Biochemist: The target is the polymer-forming cytoskeletal protein from Archaeoglobus.

Target sequence: MMRIDRKNMVLSVKSGSVVTKNLRFDGTVVAGIDCSFLGSIEAKEVNLGRGCVVGGVIRAEEVTVGAYSNFNEIEAEDVVVLAGCKGKRITAKSDVRVAKNCEIDEIRAGNRLLIEGNSKIGKMEARKIIAYG

Starting binder: MKKLKIESLEQLVREMKKALENKEKVELDLDPLRKDGKYRVVVTVIQSNGGVSVSARLERRRKKKSQ

Folding the sequences together gives this model.
Amino acid sequence: MMRIDRKNMVLSVKSGSVVTKNLRFDGTVVAGIDCSFLGSIEAKEVNLGRGCVVGGVIRAEEVTVGAYSNFNEIEAEDVVVLAGCKGKRITAKSDVRVAKNCEIDEIRAGNRLLIEGNSKIGKMEARKIIAYG
Amino acid sequence: MKKLKIESLEQLVREMKKALENKEKVELDLDPLRKDGKYRVVVTVIQSNGGVSVSARLERRRKKKSQ
């Protein structure tokens, strides 16, 4: 179930929701816990709660992926991936931060990439890499 | 936070593995290896029980051919 706060341009997706269609919102998308998105998400900002699954591409300026989530591809300016996530590809124009225990096949960051310990990253590229175990 | 300009792939692998294993924070500036964008620096990190594996390579950035 979705609600829109038109004053602040926030689209909220209730915890446990299954969204079967592509989601496009000219503002901030905030998803609760355990949401499933079968298609893509396009917004200015995307904030996913814990345990979300996104089958399509996430496109935004800012993306935050809650812990223990699964995603396919993220295209953004800045990306934060919280602990225990799994995904195929991140392409960010600027910064990417990856918390611990993540498994990501490929990360391309235009500026900085921060990686924390106990992660598996198949390929990563950045101008600066910050490693923290 | 320790900040290093990385001049070789050997240095990159050594410093990243050290930081991840020792729970230290290091910033690795890869611009010297990128040669003003002529190269990409591709890094792989695999962390498993008891160890951290880091490898790195240079790839010459290719022009995309229009067809």
């Amino acid at each position: 179930m979705m609600r829109i706060d038109r004053k602040n341009m926030v689209l909220s997706v209730k915890s446990g929701s299954v969204v079967t269609k592509n989601l496009r919102f000219d503002g901030t998308v905030v998803a609760g816990i355990d949401c499933s998105f079968l298609g893509s998400i396009e917004a200015k900002e995307v904030n996913l709660g814990r345990g979300c699954v996104v089958g399509g591409v996430i496109r935004a300026e800012e993306v935050t992926v809650g812990a223990y989530s699964n995603f396919n591809e993220i295209e953004a300016e800045d990306v934060v991936v919280l602990a225990g996530c799994k995904g195929k590809r991140i392409t960010a124009k600027s910064d990417v931060r990856v918390a611990k225990n993540c498994e990501i096949d490929e990360i391309r960051a235009g500026n900085r990439l921060l990686i924390e310990g106990n992660s598996k990253i198949g390929k990563m590229e950045a101008r600066k890499i910050i490693a923290y175990g | 936070m320790k900040k290093l300009k990385i001049e070789s792939l050997e240095q990159l692998v050594r410093e990243m593995k050290k930081a991840l294993e020792n729970k230290e924070k290091v910033e690795l500036d890869l611009d010297p290896l990128r040669k003003d964008g002529k190269y990409r620096v591709v890094v792989t990190v695999i962390q498993s029980n008891g160890g951290v594996s880091v490898s790195a390579r240079l790839e010459r950035r290719r022009k995309k051919k229009s067809q």

Structural biologist: All structures and effects on binding here are a prediction model's estimates, presumably reasonable but not measured.

Biochemist: What do Leu28→Tyr and Gln47→Tyr do to the binder?

Structural biologist: Predicted binding is essentially unchanged. Tyr28 keeps the backbone hydrogen bond to target Ile129 and adds packing there. Tyr47 lies against target Lys120 but gives up hydrogen bonds to Asn118 and Ser119. Gains and losses may cancel, and the starting sequence remains the working design.

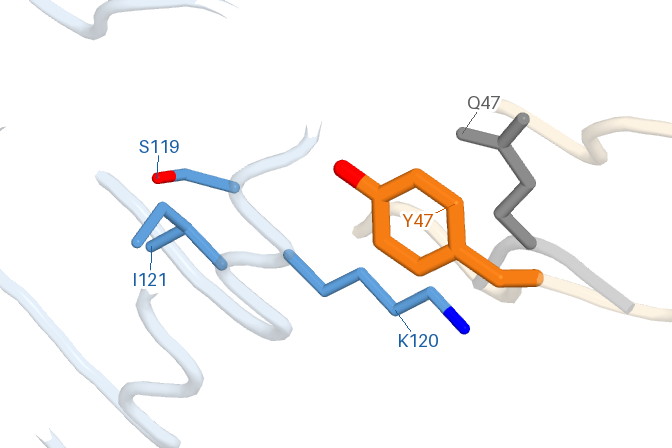
Gln47→Tyr beside target Ser119, Lys120 and Ile121, with the old side chain overlaid in gray, the new in orange and the target in blue. Each close-up shows one of several predicted models, with close polar atoms joined by dashes; the text follows the consensus of the predictions, so the two can differ.

Biochemist: How about Arg34→Leu with Val45→Arg?

Structural biologist: That greatly reduces predicted binding. Leu34 still touches target Arg127, without the charge repulsion. Arg45 still meets target Met124, but its strand loses a backbone hydrogen bond to Ile121. A charge probably suits that hydrophobic patch poorly, though neither substitution is tested alone.

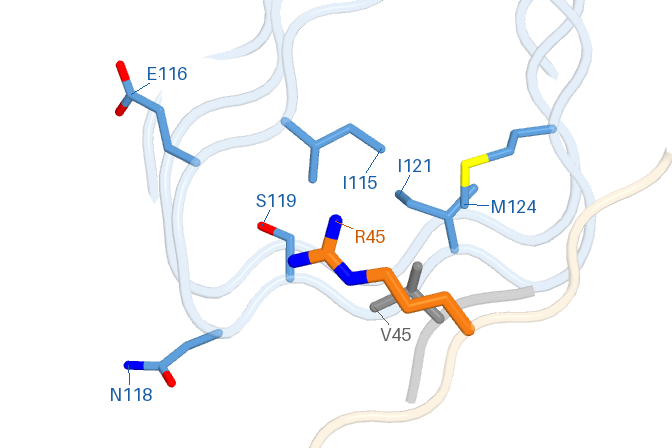
Val45→Arg among target residues including Ile115, Ile121 and Met124.

Biochemist: And Thr44→Ser alone?

Structural biologist: Predicted binding is improved. Serine keeps the hydrogen bond to the backbone of target Gly122 while shedding threonine's packing there. Binder Met16 now reaches target Met124, Val45 rests against target Ile121, and Gln47 bonds to the backbone of target Glu116. Removing a methyl may let the strand settle better. This mutant becomes the working design.

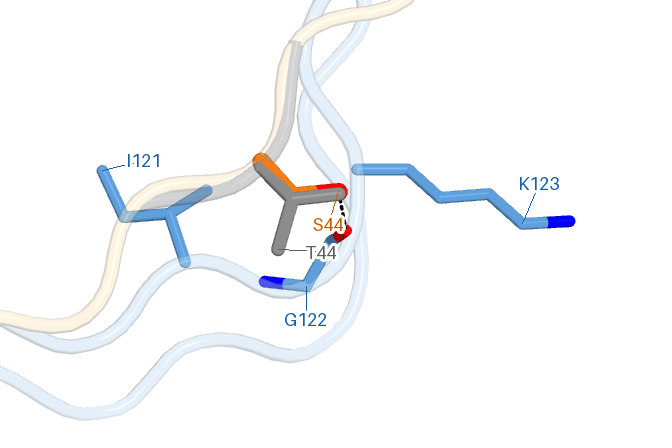
Thr44→Ser beside target Ile121, Gly122 and Lys123.

Biochemist: What happens with Leu20→Phe, in the binder's first helix?

Structural biologist: It leaves predicted binding about the same. Leucine touches target Ala131, while the ring also reaches Ile115, Tyr132 and Gly133. The contacts don't explain why the broader footprint brings no gain. Leu20 stays.

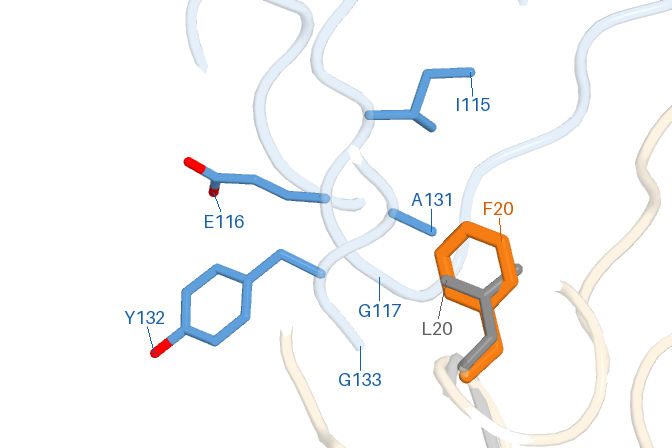
Leu20→Phe with target Ile115, Ala131, Tyr132 and Gly133.

Biochemist: What about Leu28→Trp plus Arg34→Ile?

Structural biologist: Predicted binding is sharply reduced. Trp28 adds packing against target Ile129 and Ala131, and Ile34 meets target Arg127 without repelling it. However, binder Met16 and Leu20 lose target Met124 and Ala131, respectively. The bulky indole may displace the first helix, but Ile34 could share the blame.

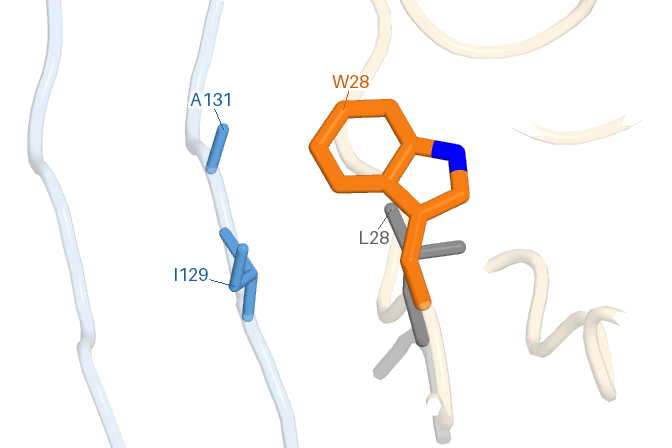
Leu28→Trp beside target Ile129 and Ala131.

Biochemist: How does the mutant with Ala19→Thr and Leu20→Asn fare?

Structural biologist: Its predicted binding is much reduced. Thr19 makes fuller contact with target Ala131 than alanine does, but Asn20 loses that residue and finds no stable partner. A polar amide is plausibly a poor replacement for leucine against this nonpolar surface.

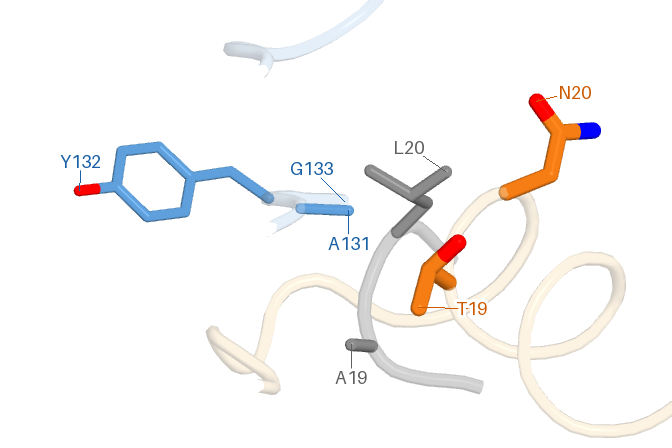
Ala19→Thr and Leu20→Asn near target Ala131, Tyr132 and Gly133.

Biochemist: And Leu20→Val with Asp31→Tyr?

Structural biologist: There is a large reduction in predicted binding. The shorter valine no longer reaches target Ala131. In the second helix, Tyr31 only grazes target Arg127, where aspartate forms a salt bridge. Either loss could matter.

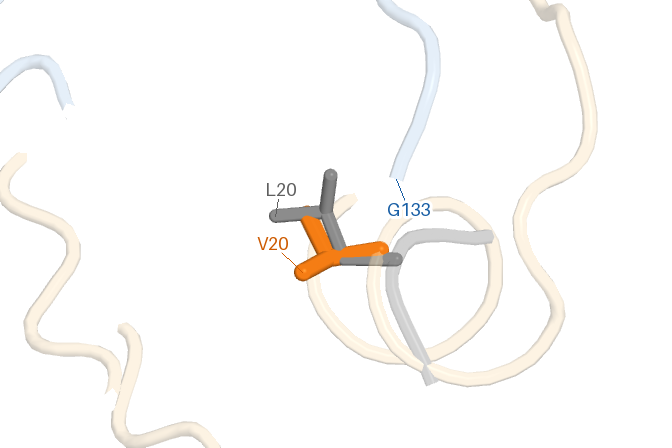
Leu20→Val near target Gly133, with the old binder overlaid on the new pose.

Biochemist: What does Ser66→Lys do?

Structural biologist: Predicted binding is effectively unchanged. Neither side chain makes lasting contact with the target from the binder's tail, and the working design keeps serine.

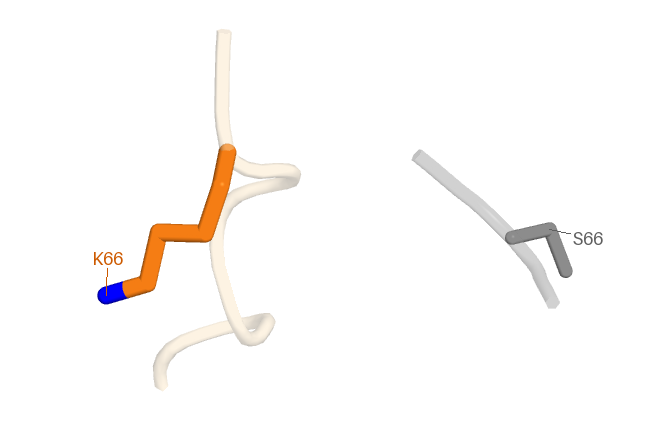
Ser66→Lys in overlay, with no target residue close enough to draw.

Biochemist: And Val41→Met, in the binder's third strand?

Structural biologist: Predicted binding is strongly reduced. Both residues merely brush target Met124 and Glu125, so their own contacts don't explain it. Elsewhere, packing against target Ile121, Met124 and Lys128 thins, and binder Arg40 approaches the like charge of target Lys123. The longer side chain may shift how the binder sits.

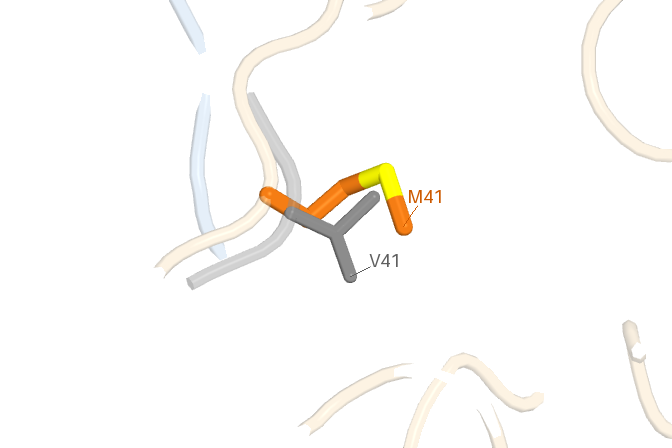
Val41→Met, with no target residue within drawing range.

Biochemist: What comes of Val45→Tyr?

Structural biologist: It improves predicted binding. Tyrosine preserves valine's backbone bond to target Ile121 and its packing with Ile121 and Met124. It also reaches target Ile115 and Ser119 and hydrogen-bonds to the backbones of Glu116 and Asn118, although binder Gln47 loses its bond to Glu116. The ring seems to fill a hydrophobic patch with a polar rim. Tyr45 joins Ser44 in the working design.

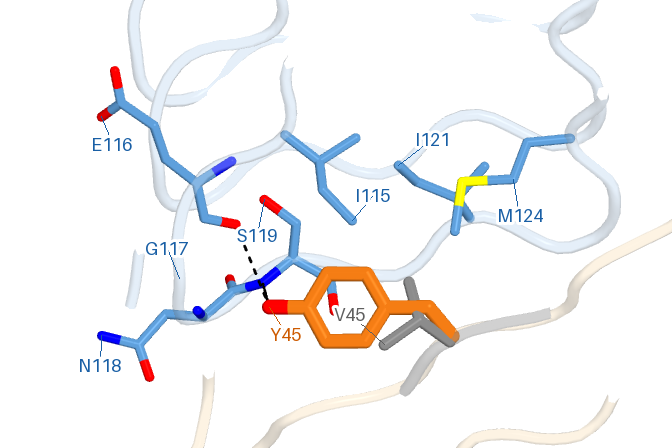
Val45→Tyr with target Ile115, Glu116, Asn118, Ser119, Ile121 and Met124.

Biochemist: How about Leu20→Phe together with Val42→Ile?

Structural biologist: Predicted binding is improved, and both carry forward. Phe20 extends from target Ala131 to Ile115, Gly117 and Gly133, while Ile42 adds target Glu125 to valine's contact with Lys123. Since Phe20 alone makes no difference in the earlier background, the gain could come from Ile42, from Phe20 and Tyr45 now both meeting target Ile115, or from the combination.

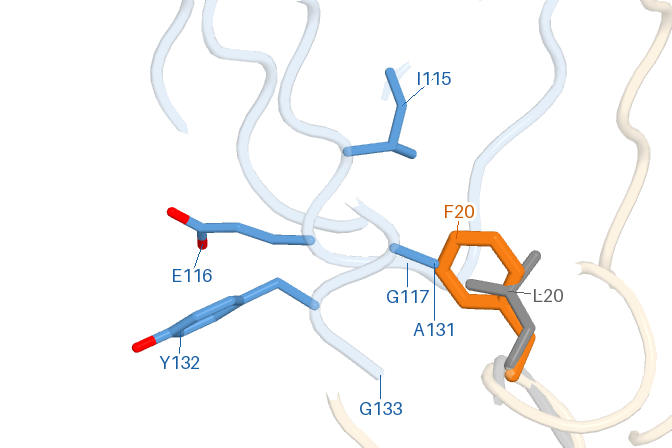
Leu20→Phe beside target Ile115, Gly117, Ala131 and Gly133.

Biochemist: What about Glu24→Thr, in a binder loop?

Structural biologist: Predicted binding holds steady. Either residue bonds to target Gly133 through its backbone, which probably makes the side chain less important. Glu24 stays.

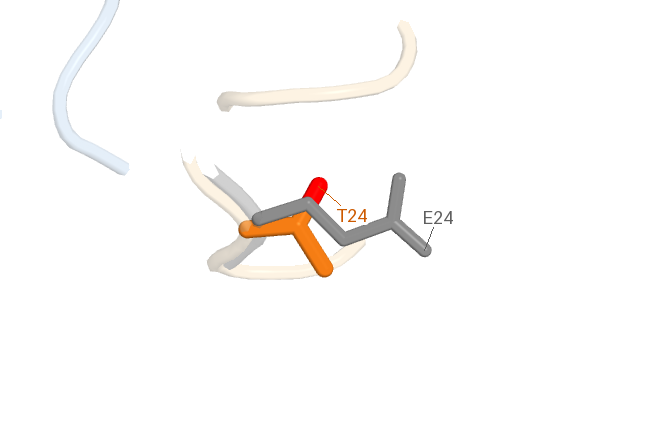
Glu24→Thr, with no target residue near enough to show.

Biochemist: And Met16→Ser with Leu28→His?

Structural biologist: Together they greatly reduce predicted binding. Ser16 loses methionine's contacts with target Met124 and Ile129, and binder Phe20 comes away from target Ile115 and Gly117. His28 retains the backbone bond to target Ile129. Lost hydrophobic packing is a likely cause, though both substitutions add polarity.

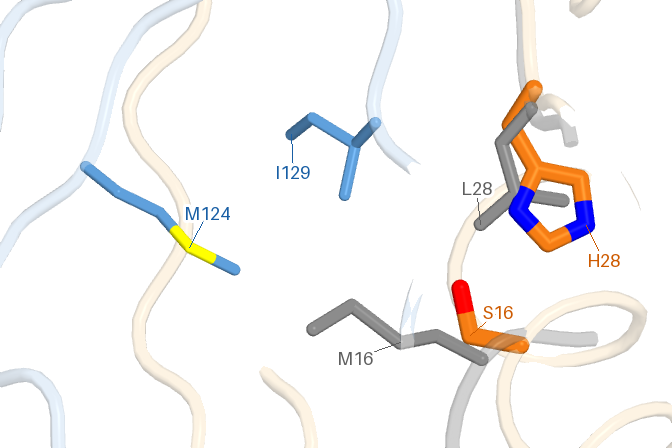
Met16→Ser and Leu28→His beside target Met124 and Ile129.

Biochemist: What do Met16→Leu and Arg34→Gln give?

Structural biologist: Predicted binding is about unchanged, so neither is adopted. Leu16 loses target Met124 but keeps Ile129, which may be enough hydrophobic contact. Gln34 removes the repulsion with target Arg127 along with most of the packing, possibly an even trade.

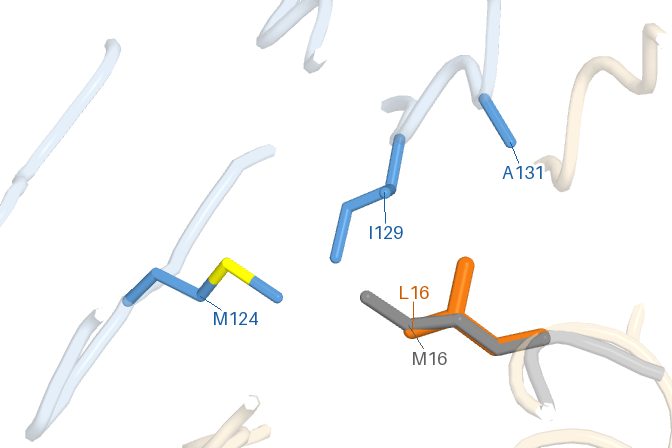
Met16→Leu with target Met124, Ile129 and Ala131.

Biochemist: How about the mutant carrying Met1→Phe and Tyr45→Phe?

Structural biologist: It shows no real change in predicted binding. Phe1 touches target Ile130, as methionine does. Phe45 keeps contact with target Ile115, Ser119 and Met124, but loses the hydrogen bond to Asn118 and the packing against Ile121. That suggests the ring matters more than the hydroxyl. The working design stands.

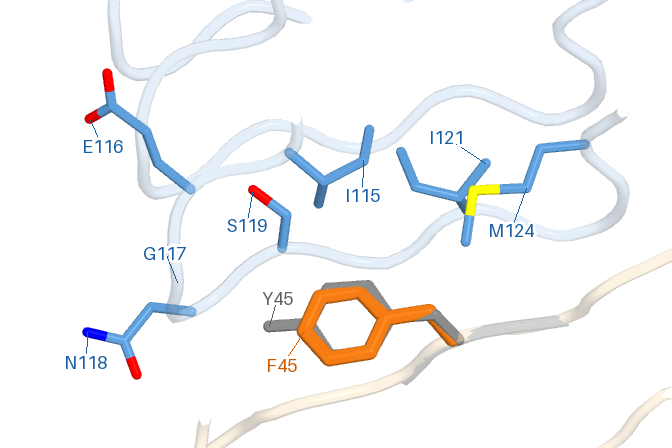
Tyr45→Phe among target Ile115, Asn118, Ser119, Ile121 and Met124.

Biochemist: And Leu28→Phe with Leu30→Lys?

Structural biologist: Predicted binding is heavily reduced. Both backbone bonds survive and Phe28 gains packing with target Ile129, but Lys30 loses leucine's packing with target Arg127. A positive charge near that arginine and the nonpolar Ile129 may be unfavorable, although Phe28 could contribute.

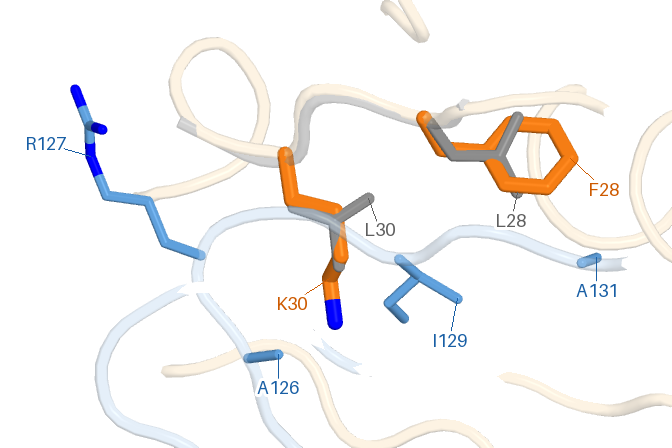
Leu28→Phe and Leu30→Lys near target Ala126, Arg127, Ile129 and Ala131.

Biochemist: What happens with Asp29→Pro?

Structural biologist: That reduces predicted binding. Aspartate lies against target Lys128, whereas proline only skims it and Arg127. Proline removes a complementary charge and may distort the binder's second strand, where Glu27 also loses contact with target Ile130.

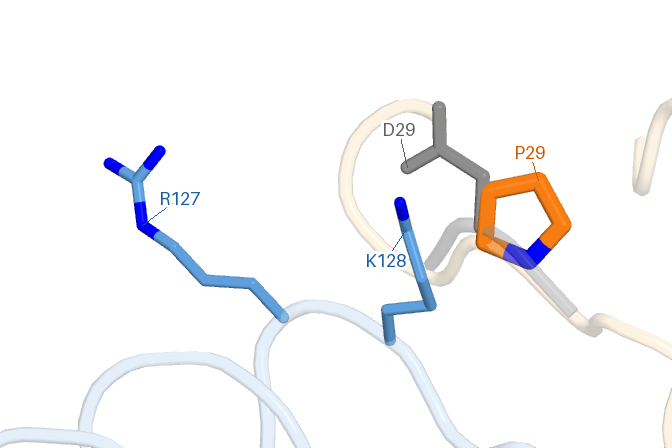
Asp29→Pro beside target Arg127 and Lys128.

Biochemist: And Phe20→Ser?

Structural biologist: Predicted binding is greatly reduced. The ring's contacts with target Ile115, Gly117, Ala131 and Gly133 shrink to a faint touch on Gly133, and binder Met16 loses target Ile129. Serine appears too small and polar to anchor this helix.

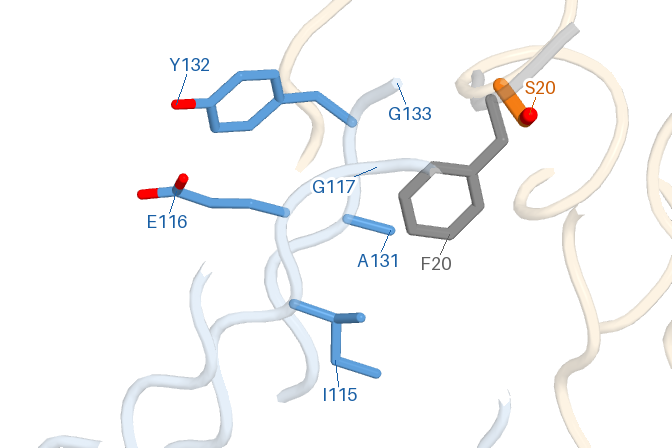
Phe20→Ser with target Ile115, Gly117, Ala131 and Gly133.

Biochemist: Which design is best overall?

Structural biologist: The one combining Leu20→Phe, Val42→Ile, Thr44→Ser and Val45→Tyr. Its predicted binding is greatly improved over the start, and its interface is modelled with confidence.

Final binder: MKKLKIESLEQLVREMKKAFENKEKVELDLDPLRKDGKYRVIVSYIQSNGGVSVSARLERRRKKKSQ

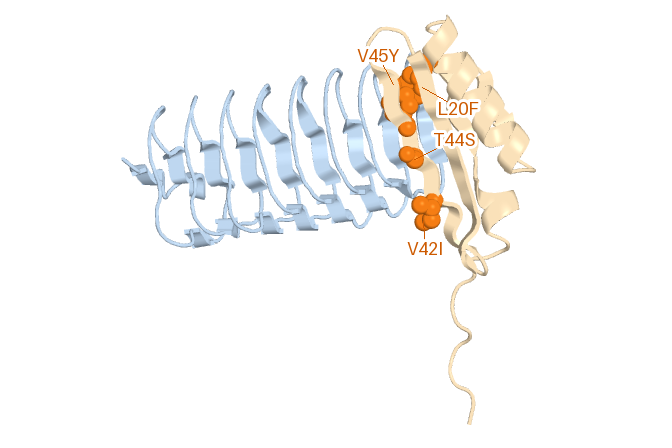
The final complex, with the target in pale blue, the binder in pale orange and the substituted side chains as orange spheres.

Biochemist: So what does this target want from a binder?

Structural biologist: The predictions favor two binder segments pairing with its backbone: residues 24 to 30 along target Arg127 to Gly133, and residues 43 to 47 along target Asn118 to Met124. On the binder, they favor an aromatic ring at 45, a large hydrophobic residue at 20, nonpolar side chains at 16 and 30, and serine over threonine at 44. Isoleucine suits 42, though its own contribution is uncertain. Binder Glu27 and Asp31 complement target Lys128 and Arg127, while binder Arg40 and Arg61 pair with target Glu125.

The predictions disfavor serine at binder position 20, proline at 29 and methionine at 41. Double mutants argue, less certainly, against positive charge at 30 or 45, a small polar residue at 16 and tryptophan at 28. Extra contacts alone do not guarantee improved predicted binding, and seem most useful when the backbone pairing and neighboring hydrophobic packing survive.